The target is a DUF5666 domain-containing protein from Streptomyces: MSEYGNGFACTAGAEDFTATAHRHGKGGRRVTVKGTCACRTPGYRLQLDLASPPIVPVPEELHLELAEVAPTGTVAQVITPTDVEGEFEIGDEVERVVIRNRNITVLVKEG

The starting design is an 85-residue minibinder: GIKELEGKLVKLRVILEKRDFILRFRLKNGIATIEPGAKRKNNGKAYKYQIPFKSLEELKKAIIEAIKYNYGINAKSVEIIEVKN

Co-folded model of the target and the binder:
Amino acid sequence: MSEYGNGFACTAGAEDFTATAHRHGKGGRRVTVKGTCACRTPGYRLQLDLASPPIVPVPEELHLELAEVAPTGTVAQVITPTDVEGEFEIGDEVERVVIRNRNITVLVKEG
Amino acid sequence: GIKELEGKLVKLRVILEKRDFILRFRLKNGIATIEPGAKRKNNGKAYKYQIPFKSLEELKKAIIEAIKYNYGINAKSVEIIEVKN
């Protein structure tokens, strides 16, 4: 679990995330990545995006980044659990998800 | 030449020391725009990564430099292995 700091307002650890893959008809393989992070205040929104740059020299890895969108205005200073979810079309070779900016690796489980 | 590739999606094989991997770029008007192998479902932020180029050799060099900058890896070569609309 990463702690606050290093430009982050929310903690994130590998144990906070799951990655589950499944197929949708002939539309290919998809992975749903879910997590819950403890943010310094209420009002944060979390988003999973493809990592920048989206060049990944390891075909078995899907690289994401966890983006934080800070609340606007005055907010309480209360640690607040905050959910995030993303869904991605992936190739058959993808076996794990790397959240690049948090140095987290999560194995993909077949659902 | 590059005119034959205008508007095309090119699949590039990047050769490393012990393995290779694939990149896909749409080539148009001197800009190579990446098309990642994974795509976010549901409408979210559109991601764009672009490399300007004046020649195919310039594009290949820029890709090698980006890999070195971001990963510390020295790619040996970049080959075009597929071109499609």

The site has two main parts. A proline-rich target loop, from P53 to E60, meets a cluster of mostly hydrophobic binder side chains, including F21, L23, I34, Y49 and Y71. Nearby, binder residues 39 to 41 run along the target strand carrying E87, F88 and E89, pairing with its backbone. All structures and binding effects described here are computed predictions, with no experimental measurement behind them.

Each candidate is made from the best design so far, called the incumbent, and compared with it.

## Candidate 1: position 16

Changing L to E at position 16 gives a large predicted loss. The leucine only grazes target P57, yet with glutamate the binder can no longer be placed reliably. So slight a contact does not explain the result, though a new charge might disturb the binder's own packing.

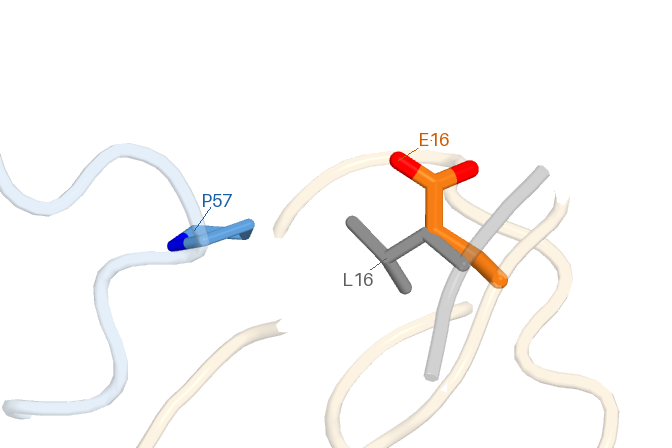
L to E at position 16 near target P57, overlaid on the incumbent's pose, with the old side chain gray, the new one orange and the target blue. Here and below, any dashes link polar atoms that lie close in one sampled model; the text goes by what most predictions agree on, which may be fewer bonds.

## Candidate 2: positions 40, 41 and 45

Together, R to F at position 40, K to R at 41 and K to M at 45 are expected to reduce affinity sharply. The binder loop loses its backbone hydrogen bonds with target E87 and E89, its salt bridge to E89 and its hydrogen bond to L48. New packing elsewhere, against target L50 and I55, apparently cannot make up for this looser hold on the strand.

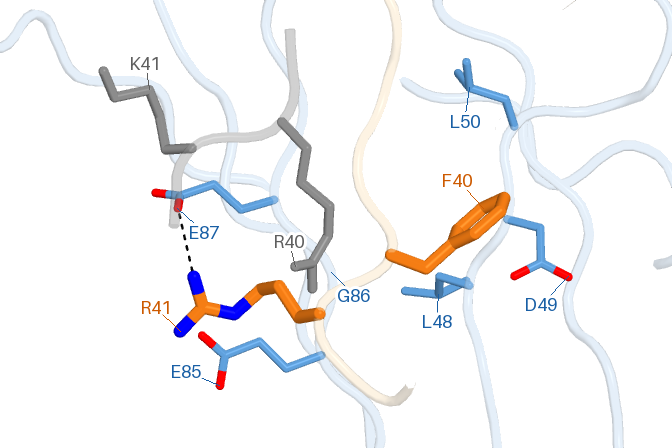
R to F at position 40 and K to R at 41 near target L48 and E87, with the old binder overlaid on the new pose.

## Candidate 3: position 40

R to M at position 40 leaves predicted affinity about the same. Methionine gives up arginine's hydrogen bond to the backbone of target L48 but still rests against F88, suggesting that this bond is dispensable. The starting design remains the incumbent.

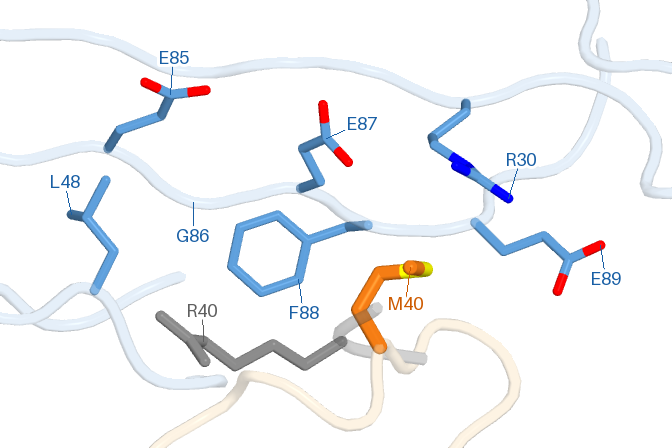
R to M at position 40, with target L48 and F88.

## Candidate 4: positions 19, 47 and 71

A predicted loss follows from R to Y at position 19, Y to I at 47 and Y to F at 71. Position 19 trades its salt bridge with target E60 for a hydrogen bond to the P57 backbone. The other mutations remove hydroxyl groups, and with them hydrogen bonds to target S52, I55 and R100. Much of the packing survives, so the lost polar contacts are a plausible cause.

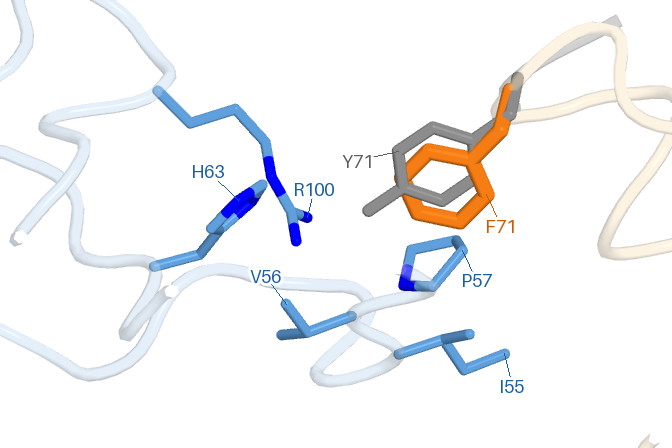
Y to F at position 71, beside target I55, P57 and R100.

## Candidate 5: positions 37, 49 and 71

This candidate combines G to I at position 37, Y to A at 49 and Y to L at 71, for a large predicted loss. No dependable binding pose emerges. The original tyrosines cover target P53, P54, I55 and P57 between them. Aromatic rings sit well against proline, so removing both probably hurts, although replacing the flexible glycine could also contribute.

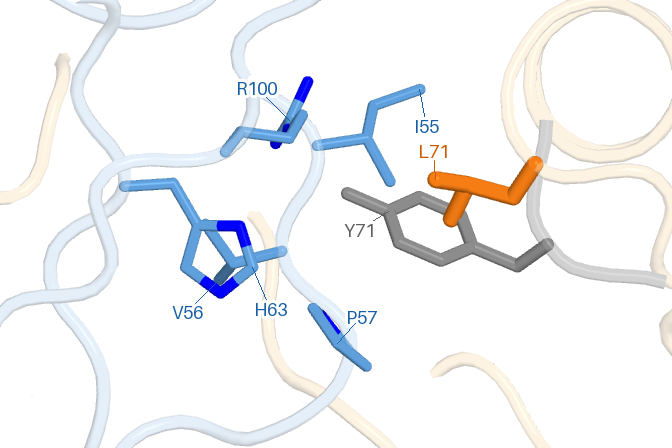
Y to L at position 71, with target I55, P57 and R100.

## Candidate 6: positions 19, 38 and 47

R to Q at position 19, A to S at 38 and Y to E at 47 are expected to reduce affinity greatly. The binder's placement becomes uncertain, leaving only the old contacts as a guide. Neutral glutamine cannot keep the salt bridge to target E60, and glutamate lacks the ring that lies against target S52 and P54. Their separate costs are unknown.

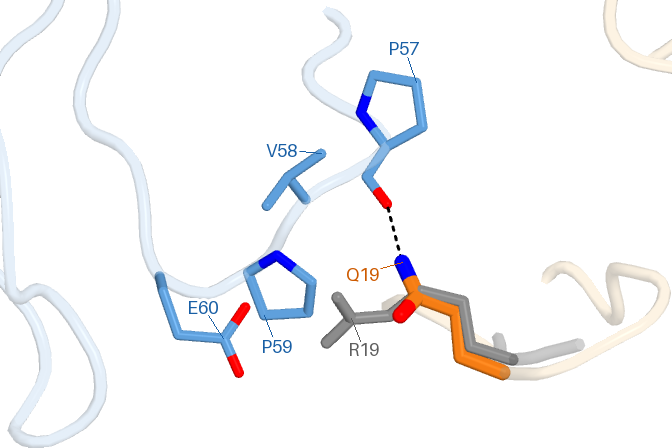
R to Q at position 19, near target P59 and E60.

## Candidate 7: positions 23, 34, 70 and 71

The mutations are L to M at position 23, I to Y at 34, N to Q at 70 and Y to F at 71, and the predicted loss is large. All the original residues touch the target loop between P53 and P57. Reshaping them together may spoil a close fit, but the modelled complex is too uncertain to show how.

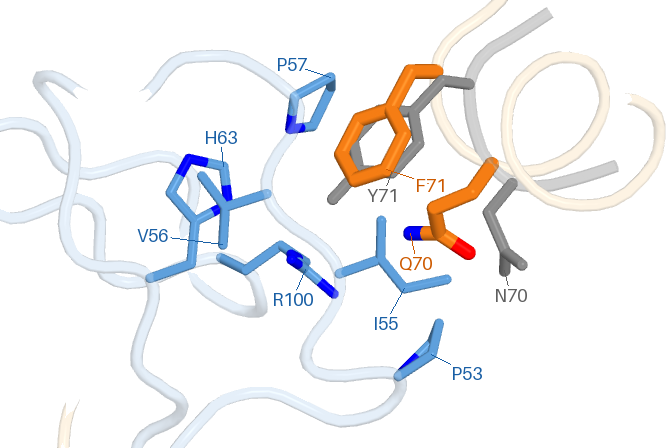
N to Q at position 70 and Y to F at 71, with target P53, I55 and P57.

## Candidate 8: position 40

R to K at position 40 is expected to enhance affinity. Lysine keeps the hydrogen bond to the target L48 backbone and the packing against F88, and adds a salt bridge with D49. Since both side chains are positive, the benefit probably comes from where lysine places its charge. This candidate becomes the incumbent.

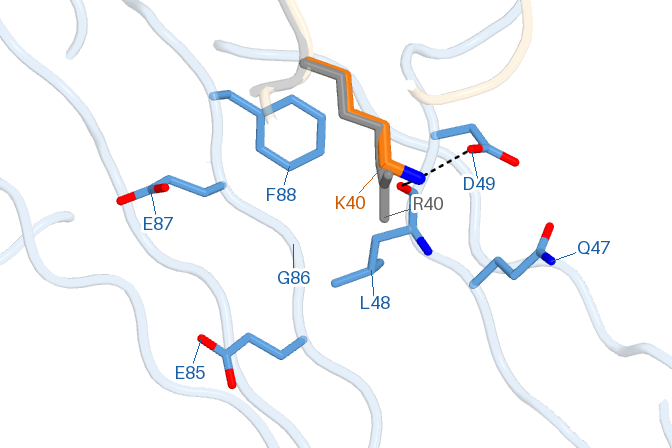
R to K at position 40, among target L48, D49 and F88.

## Candidate 9: positions 37, 45, 47 and 71

Combining G to K at position 37, K to R at 45, Y to E at 47 and Y to F at 71 brings a predicted gain. Binder K37 forms a salt bridge with target E93, while R45 and E47 make no lasting contact with the target. Binder F71 retains its packing but loses the hydroxyl's hydrogen bonds.

The added salt bridge is an appealing explanation on this acidic surface, but no candidate tests it alone. All four mutations carry forward.

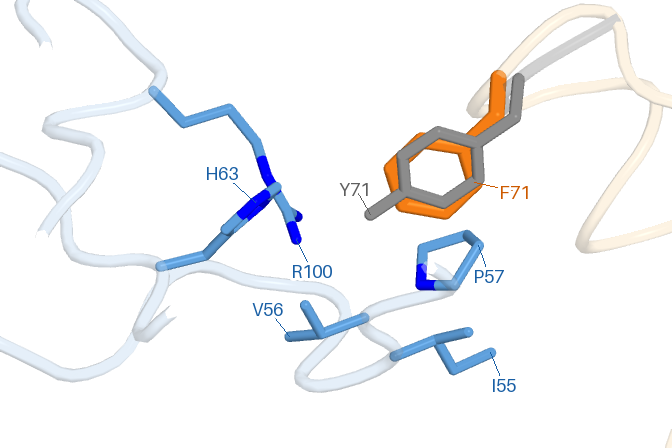
Y to F at position 71, alongside target I55, P57 and R100.

## Candidate 10: positions 20, 38 and 73

With D to S at position 20, A to S at 38 and I to W at 73, the result is a large predicted loss. Binder S38 gains a hydrogen bond to the target E89 backbone, and W73 still meets target P57. However, binder R19 and F21 lose their packing against target P59 and V56, respectively. The bulky tryptophan may be disturbing its neighbours' fit.

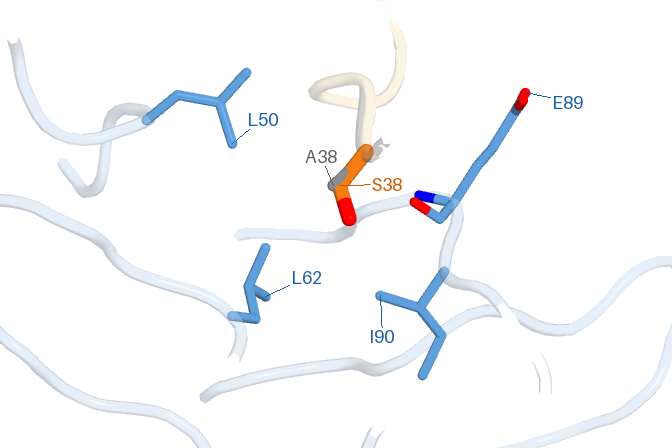
A to S at position 38, with target L50, L62, E89 and I90.

## Candidate 11: position 41

Predicted affinity is essentially unchanged by K to L at position 41. Lysine has mixed surroundings, forming a salt bridge with target E89 while lying close to the positive R30. Leucine removes both attraction and repulsion, touches target F88 and preserves the backbone bond with E87. These effects may roughly cancel, and the incumbent keeps K41.

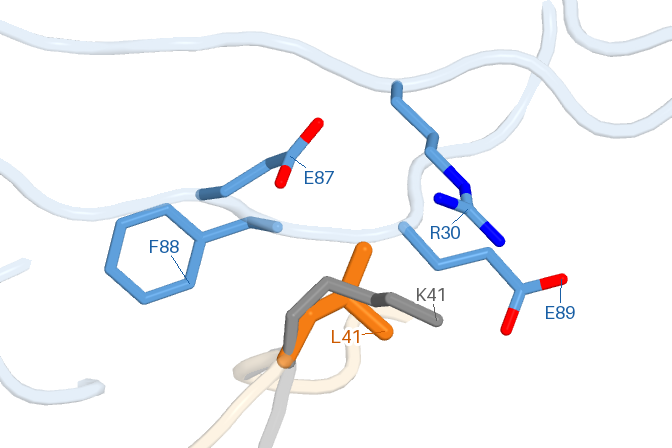
K to L at position 41, beside target R30, E87, F88 and E89.

## Candidate 12: positions 21, 23, 34 and 49

F to H at position 21, L to F at 23, I to N at 34 and Y to E at 49 produce a large predicted loss. The original side chains form a hydrophobic surface against target P53 through P57 and P59. Three replacements are more polar, which probably suits these prolines and their nonpolar neighbours poorly. The candidate finds no convincing bound arrangement.

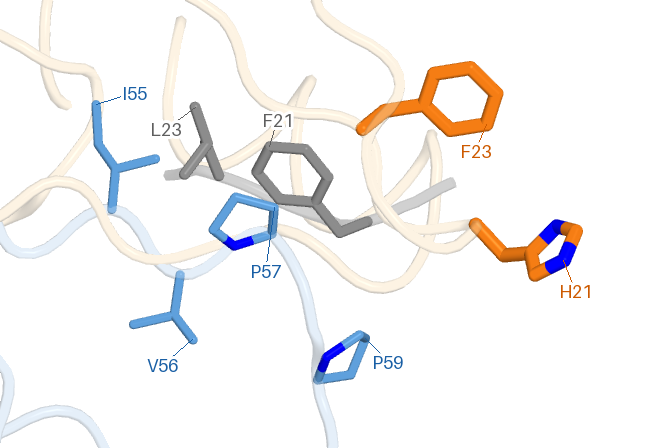
F to H at position 21 and L to F at 23, overlaid on the incumbent's pose near target I55, V56, P57 and P59.

## Candidate 13: positions 40, 41 and 71

K to N at position 40, K to L at 41 and F to Y at 71 are together expected to enhance affinity. Binder N40 stays against target F88 but gives up the bonds to L48 and D49. Binder L41 lies across target R30, E87, F88 and E89 without charge repulsion. The restored Y71 again hydrogen-bonds to target R100 and the I55 backbone, and also touches H63.

These contacts seem to outweigh the losses, which include binder P36's packing against target L50. All three mutations enter the incumbent.

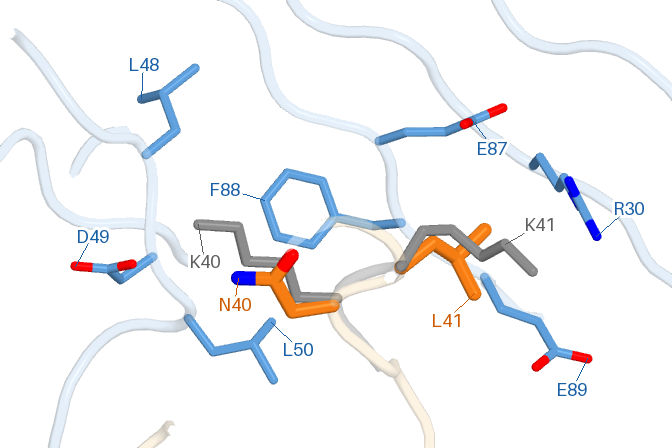
K to N at position 40 and K to L at 41, with target R30, D49 and F88.

## Candidate 14: position 41

L to P at position 41 causes a large predicted loss. The backbone hydrogen bond with target E87 disappears along with leucine's packing, and new contacts with target L50 and E65 do not compensate. Proline has no backbone NH and restricts the chain's shape, so it likely prevents the loop from pairing properly with the strand.

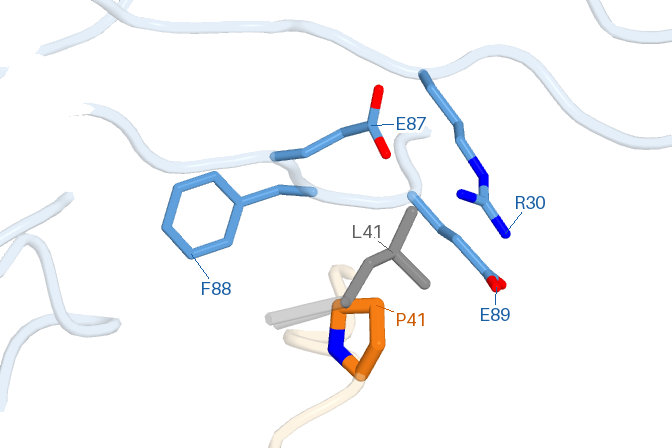
L to P at position 41, near target R30, E87, F88 and E89.

## Candidate 15: position 41

Reverting L to K at position 41 is expected to reduce affinity. Packing and backbone pairing survive, but a positive charge again sits near target R30, this time without the salt bridge to E89. That missing compensation may explain why leucine is favored here although the two are level in candidate 11. The incumbent keeps L41.

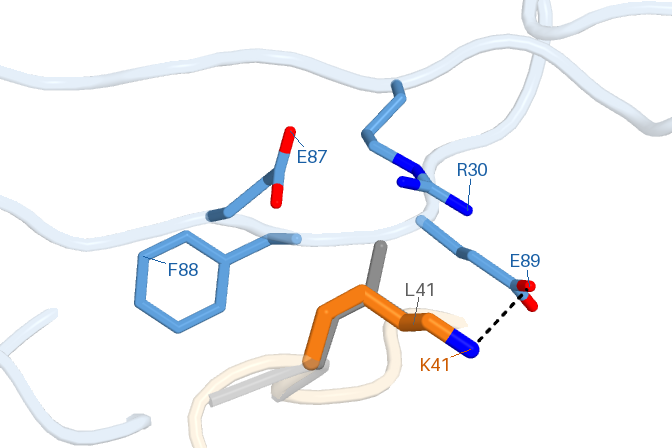
L to K at position 41, with target R30, E87, F88 and E89.

## Candidate 16: positions 19, 38, 66 and 67

Here R to L at position 19, A to E at 38, A to I at 66 and I to V at 67 add up to a large predicted loss, with no trustworthy pose. Leucine cannot form the salt bridge to target E60, and glutamate could bring negative charge near target E89. The helix mutations at 66 and 67 alter residues that only brush target I55 and might instead affect the binder's core.

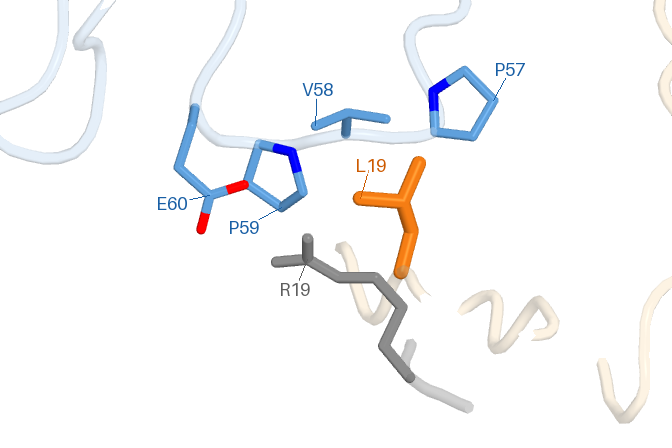
R to L at position 19, overlaid on the incumbent's pose near target P59 and E60.

## Candidate 17: positions 20, 42 and 43

D to Q at position 20, N to D at 42 and N to Y at 43 are expected to reduce affinity substantially. Binder D42 gains a hydrogen bond to the backbone of target E87 but puts a negative charge near that residue's acidic side chain. Repulsion may contribute, although these modest contact changes do not fully explain so large an effect.

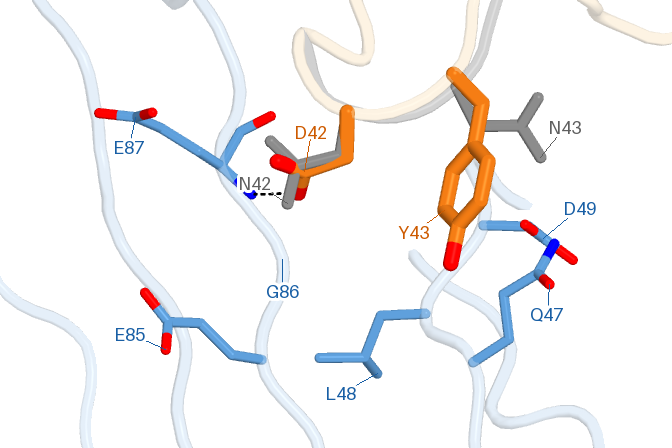
N to D at position 42 and N to Y at 43, near target Q47, D49 and E87.

## What the target asks of a binder

The best design overall is candidate 13: GIKELEGKLVKLRVILEKRDFILRFRLKNGIATIEPKAKNLNNGRAEKYQIPFKSLEELKKAIIEAIKYNYGINAKSVEIIEVKN

It shows a large predicted gain over the start and has a confidently modelled interface. Its net mutations are G to K at position 37, R to N at 40, K to L at 41, K to R at 45 and Y to E at 47.

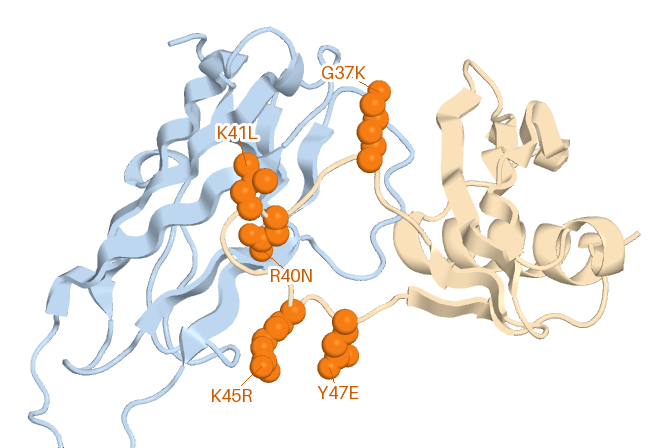
The final complex, with the target pale blue, the binder pale orange and the side chains that differ from the start as orange spheres.

Against the target's proline-rich loop, the predictions favor keeping the binder's aromatic F21 and Y49, supported by L23, I34, P36, N70 and I73. Position 71 accommodates either phenylalanine or tyrosine, with tyrosine adding hydrogen bonds. Candidates that remove several rings or make this surface more polar fare badly, though that evidence comes from combined mutations.

Along the target strand, they favor intact backbone pairing through binder positions 39 and 41. Leucine suits position 41 in the final design, offering packing without a charge beside target R30. Position 40 accepts several side chains that reach target F88, and lysine there can also engage target D49.

Around the edges, the favored design pairs binder R19 with target E60 and binder K37 with target E93. The predictions argue against proline at binder position 41 and glutamate at 16 and, less directly, against acidic residues at 38 or 42 and bulky aromatics at 40 or 73.